Side-chain substitutions in a minibinder against a Bilophila wadsworthia GGDEF domain-containing protein

Target sequence: MAHRDLKRRAEHDGLTGLLTRNALVRRLKPVLAGERAFFLGIMDIDDFRGINDTFGHSAGDVVLRRMGAVLQEQLGDADMASRIGGDEFVFVMPGIVGKESAESLLPRICAASFTHEDVPCPISVSIGFAAFPNDGAAFEVLHKEAGKALYHAKRQGKRQCAFYGELPEHCPAP

Starting binder, 64 residues: MKKWKVYRMQTEDGIKYKPVGPQLYIALLGLMAAGNAPKGTKLVAENLTEEEAKEKAEELNKEQ

Backbone model:
């Protein structure tokens, strides 16, 4: 196997073609060392276990591949996305610091997931966000905080975004 | 609400009857559009509550 092929396999998730967690973390290092603010988001497919249990794991894989493709379509050139496990996706938007811009991603993802004869078949997702540097300066901190926001979004009814900096002070965590 | 359905599907373990709520139904439509719904997927009951759909699916699976 050529050296470039081995490196590509180490950097990309075989199912979705998105970055692996480790590749995302490596590429994020220079961004975290800079001064430019950004959002880190964690996206989760609502009821993904139900999709697998009802329609089989190959159907779940189709949904994962489609969501990976949708993320790449909806994110800009400076943005990064990774599937870190199961149905969880992490993405980073270095040029987008406004809450409204980050929130607009969720309806775009849902609308783009599937279409049958020009009728949308939106797969439901929830997103939790953490803001660099206001919510933390390290990937592991931001990831944990975005996870808390995601949990809050799911408890509030799913198919919505939540932001760590806006959570109640004693918000329940998983 | 009576938005639940029961579908018959071919699985690795044979024919199974599965309850499908409104959110999973939308996912099924998307899978159908992509040509990736489970083989032999067929609607067998609809206009059910969640409880009714689960009970119906269990009943149908026991009859096999």

The site combines helical target residues, including I51, T54, F55, A59 and V62, with loop residues such as H116, C121 and P122. The binder's first helix lies across it, with L24, L28 and L31 gathered around target F55. From the binder's second strand, K18 hydrogen-bonds to the backbone of target D53 and T54. All structures and binding outcomes here are computational estimates, and none has been measured.

Each design is compared with the parent sequence, meaning the best one so far. Substitutions always refer to the binder.

1. With P19T, L24I and G30W, the design is predicted to bind more tightly. Helix residue G30 only grazes the target, whereas tryptophan reaches target V63, R66, M67, S113, F114 and I123 and hydrogen-bonds to the C121 backbone. Binder I24 adds contact with target T54, which strand position 19 still only brushes. Filling space at position 30 is a plausible cause, though no substitution is tested alone. All three carry forward.

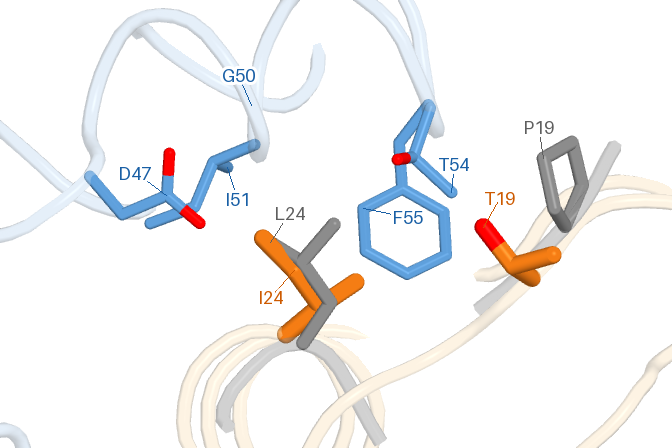
L24I and P19T near target I51, T54 and F55, with old side chains gray, new ones orange and target residues blue. Dashes in these pictures mark polar contacts in a single prediction; the description keeps to bonds found in a majority of the models.

2. M9Q with I26L is expected to give a much weaker binder. In the parent sequence, first-strand M9 rests on target T54 and F55, and helix residue I26 meets target C121, P122 and I123. Glutamine adds polarity and leucine moves a branch point, but the new complex cannot be modelled reliably, so the cause stays open.

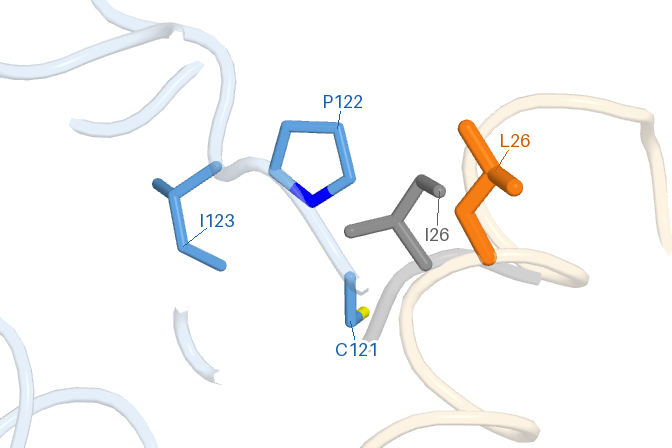
I26L beside target C121, P122 and I123.

3. The helix substitutions Q23V, L29I and M32F are predicted to weaken binding greatly. Binder Q23 hydrogen-bonds to the backbone of target D46 and S124, while L29 lies against target H116 and C121, and M32 skims H116. No dependable placement emerges for the variant. Valine's side chain cannot form hydrogen bonds, which may contribute.

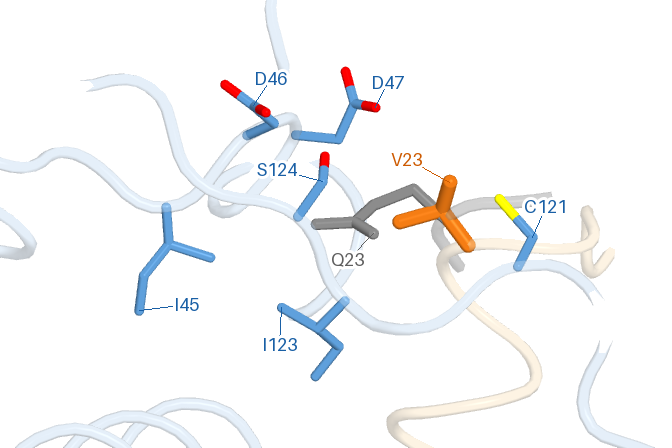
Q23V with target D46, I123 and S124.

4. Combining I26A and N36E yields what is expected to be a stronger binder. The smaller helix residue keeps target I123 but gives up C121 and P122, and loop position 36 touches target V62 as before. These contacts do not explain the gain. Both substitutions join the parent sequence.

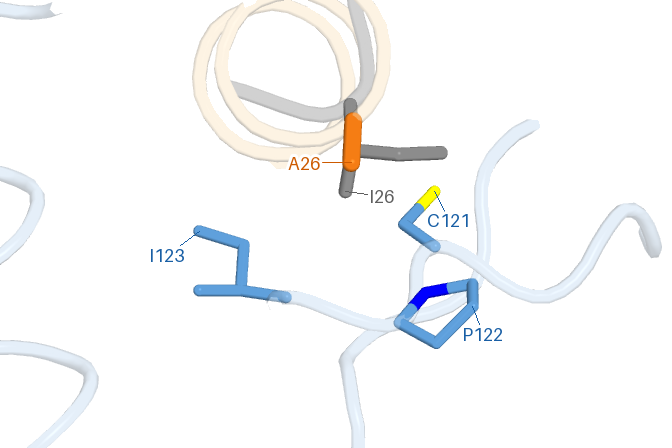
I26A next to target C121, P122 and I123.

5. The design carrying L28I, W30N and L31M is predicted to bind far more weakly. In the parent helix, L28 and L31 share target F55, L31 also meets target A59 and V62, and W30 covers a largely nonpolar patch around target F114 and I123. Asparagine probably suits that patch poorly, although there is no trustworthy model of the new contacts.

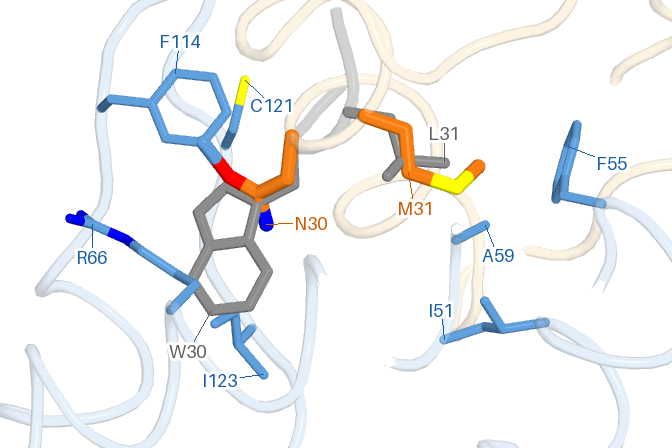
W30N and L31M among target F55, A59, R66 and F114.

6. A26V and W30Y leave predicted binding about the same. Valine regains target C121 and P122, while tyrosine keeps only target R66 and F114 from tryptophan's broad footprint. The changes may offset each other, or neither may matter much. The parent sequence stays.

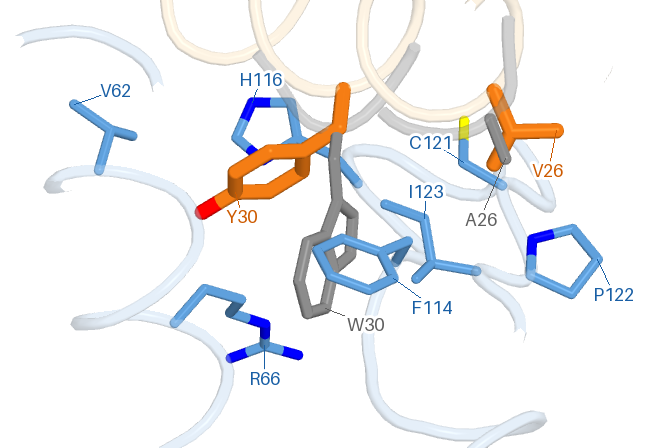
W30Y and A26V facing target R66, F114, C121 and P122.

7. A much weaker binder is expected from L28I, L31V and P38V. Both helix leucines and loop residue P38 normally press against target F55. Isoleucine and valine branch close to the backbone and favor helices less than leucine, so they may disturb this cluster. The variant's position on the target is too uncertain to check this.

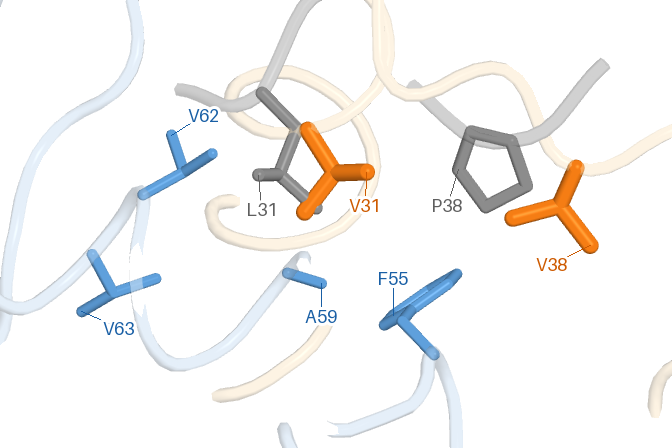
L31V and P38V around target F55, A59 and V62.

8. With Q23D, W30A and L31P, the design is predicted to bind much more weakly. No reliable complex results, but the old contacts suggest several liabilities. Aspartate cannot donate hydrogen bonds to the target backbone as glutamine can, alanine would cover little of tryptophan's patch, and proline may distort the binder helix beside target F55.

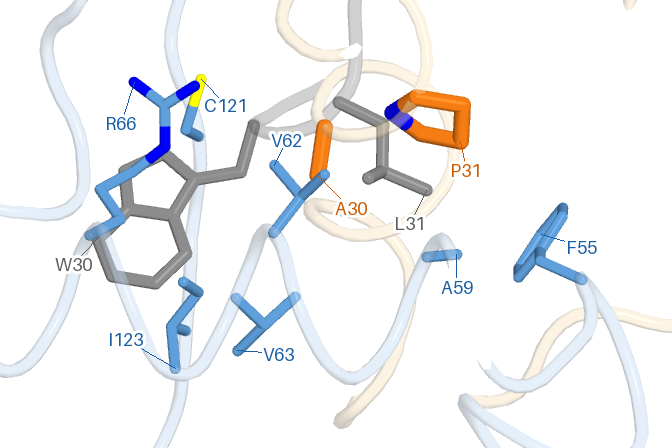
W30A and L31P near target F55, V62, R66 and I123.

9. A27G plus M32Y is expected to make a weaker binder. Helix residue A27 sits against target I51, which glycine scarcely reaches, while tyrosine makes fuller contact with target H116 than methionine does. Losing alanine's methyl group and its support for the helix may outweigh that added contact.

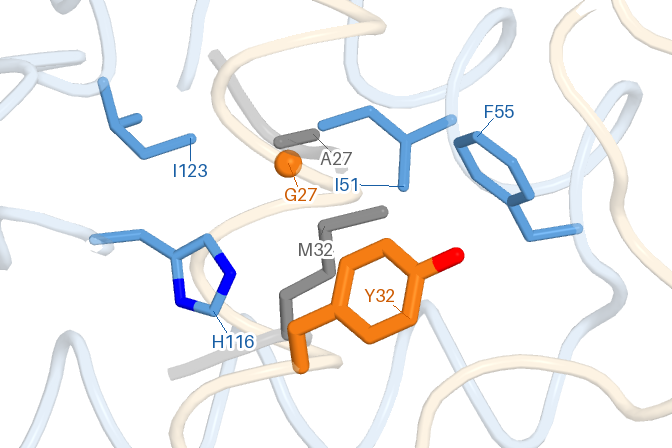
A27G and M32Y with target I51 and H116.

10. K18M, L31I and E36Y are predicted to loosen binding considerably. Methionine cannot reproduce lysine's hydrogen bonds to the target backbone, isoleucine reshapes a side chain facing target F55, A59 and V62, and tyrosine adds bulk to the binder loop beside target V62. Without a credible bound structure, any of these could be responsible.

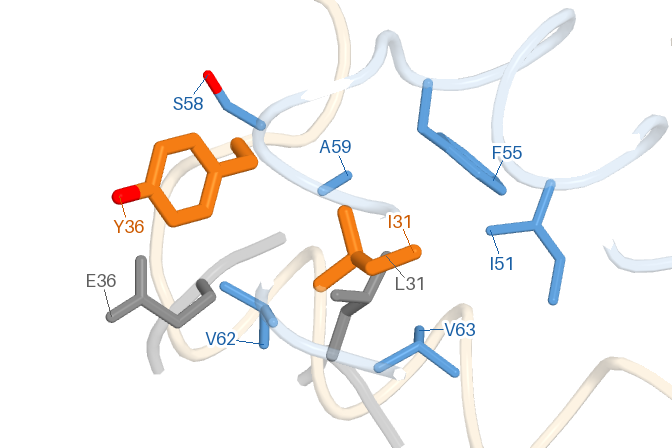
L31I and E36Y alongside target F55, A59 and V62.

11. Pairing K18H with I24Y gives a design expected to be a far weaker binder. In the parent sequence, I24 fits against target G50, I51, T54 and F55, where a tyrosine ring may be too large. Histidine may also fall short of the target backbone that K18 reaches. Both ideas are tentative, since the binding arrangement is unresolved.

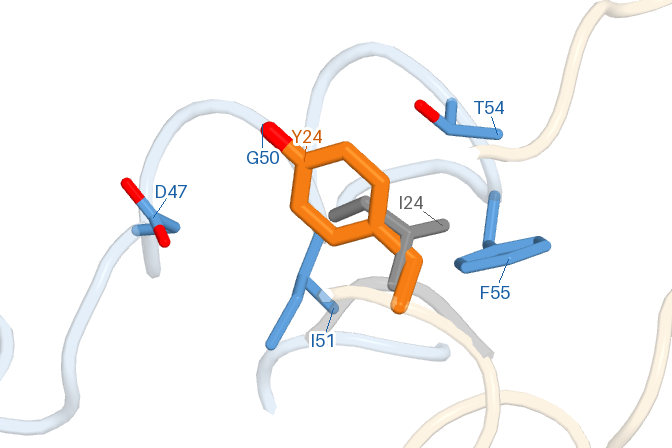
I24Y beside target G50, I51, T54 and F55.

12. With I24L and W30I, the design is predicted to bind more tightly. Position 24 returns to leucine, keeping target I51, T54 and F55 but losing G50. Binder I30 retains target R66, F114 and I123 from tryptophan's wider set of neighbors. A compact nonpolar side chain may fit more comfortably, though its effect cannot be separated from leucine's. Both substitutions carry forward.

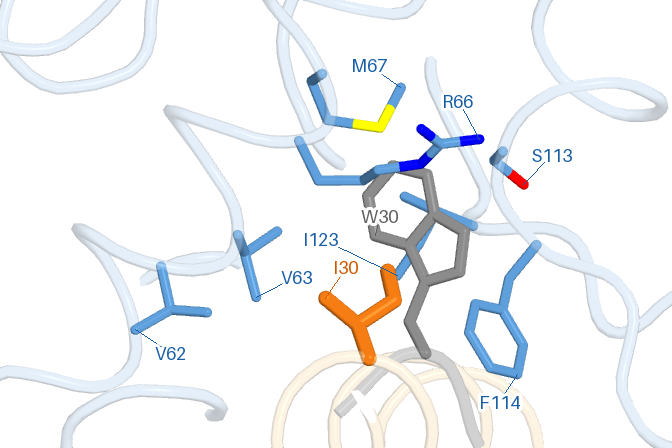
W30I among target R66, F114 and I123.

13. L28W and L31I together are expected to produce a much weaker binder. Both positions still meet target F55, and position 31 trades target V62 for V63. Elsewhere, binder K18, V20 and A26 gain contacts, but Q23 loses its hydrogen bonds to target D46 and S124 and its contact with I123. The altered side chains may shift the helix enough to disengage Q23.

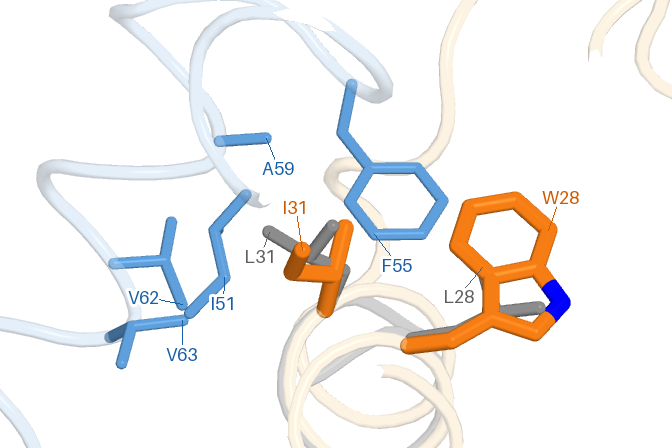
L31I and L28W near target F55, A59, V62 and V63.

14. The design with Q23R and E36M is predicted to bind far more weakly. Arginine exchanges glutamine's hydrogen bonds to the target backbone for a salt bridge with target D47, and brings its positive charge near target K158. Position 36 still touches target V62, and binder V20 gains target F55. The lost hydrogen bonds and charge repulsion plausibly outweigh the salt bridge.

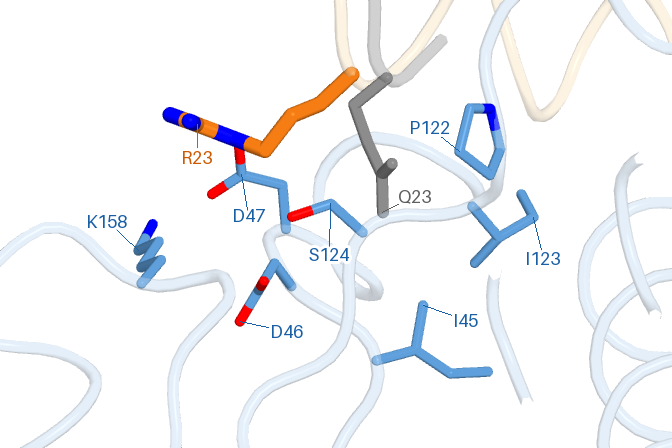
Q23R with target D46, D47, S124 and K158.

15. M9I and L24K are expected to leave binding essentially unchanged. Position 9 stays on target F55. Binder K24 loses target I51 but lies along G50, T54 and F55 and hydrogen-bonds to T54, while binder K18 switches from the backbone of target T54 to that of D53. Lysine's long hydrocarbon stem may partly stand in for leucine. Neither substitution is kept.

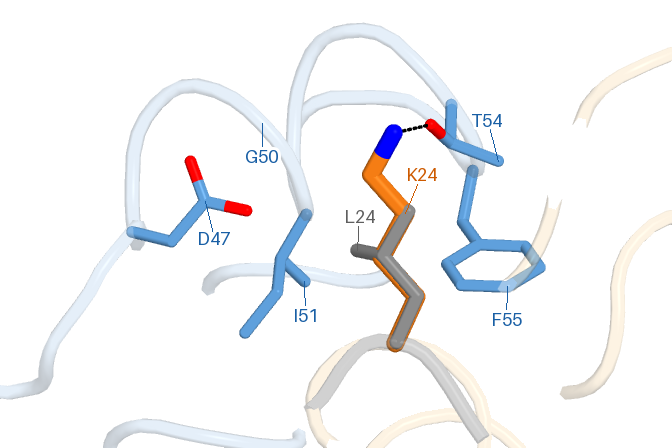
L24K next to target G50, T54 and F55.

16. I15W, K18A and L24D give a design predicted to bind much more weakly. Strand position 15 has no consistent target contact before or after. Alanine loses lysine's hydrogen bond to target T54, and aspartate keeps only target F55 from leucine's contacts. A new hydrogen bond from binder K16 to the target D53 backbone apparently cannot compensate.

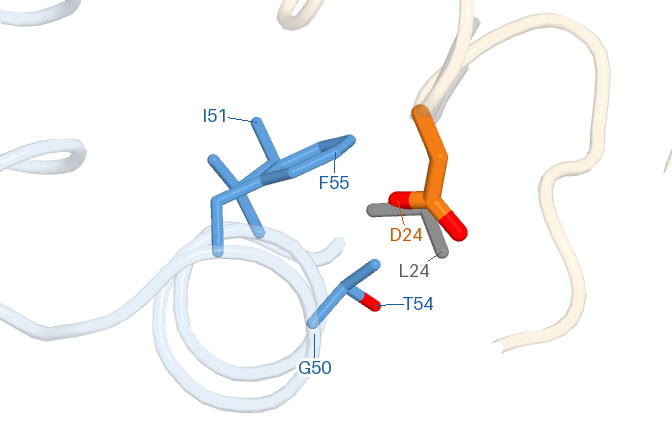
L24D facing target I51, T54 and F55.

Design 12 is the best overall and is predicted to bind far more tightly than the start, from which it differs by P19T, I26A, G30I and N36E.

Its sequence: MKKWKVYRMQTEDGIKYKTVGPQLYAALLILMAAGEAPKGTKLVAENLTEEEAKEKAEELNKEQ

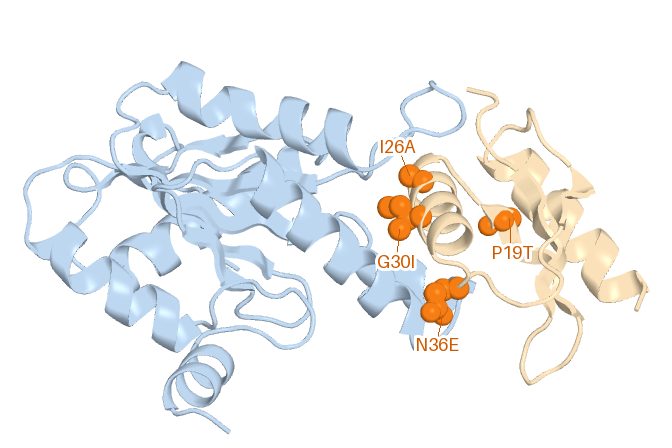
The whole final complex, with the target pale blue, the binder pale orange and side chains that differ from the start as orange spheres.

The predictions favor a largely nonpolar helix face spanning two target patches. Around target I51 and F55, they favor binder L24, A27, L28 and L31, supported by M9 and P38. Toward target R66, F114 and I123, they favor a substantial hydrophobic side chain at position 30, with isoleucine in the best design and a small alanine sufficient at 26. Binder Q23 and K18 add hydrogen bonds to the target backbone.

Every design that replaces K18, Q23, L28 or L31 is predicted to bind much more weakly, so these are best retained, although each is only changed alongside other residues. Position 24 accommodates leucine, isoleucine or lysine. With the same caution about combined substitutions, the predictions disfavor tyrosine or aspartate at 24, asparagine or alanine at 30, and introducing glycine or proline into the contact helix.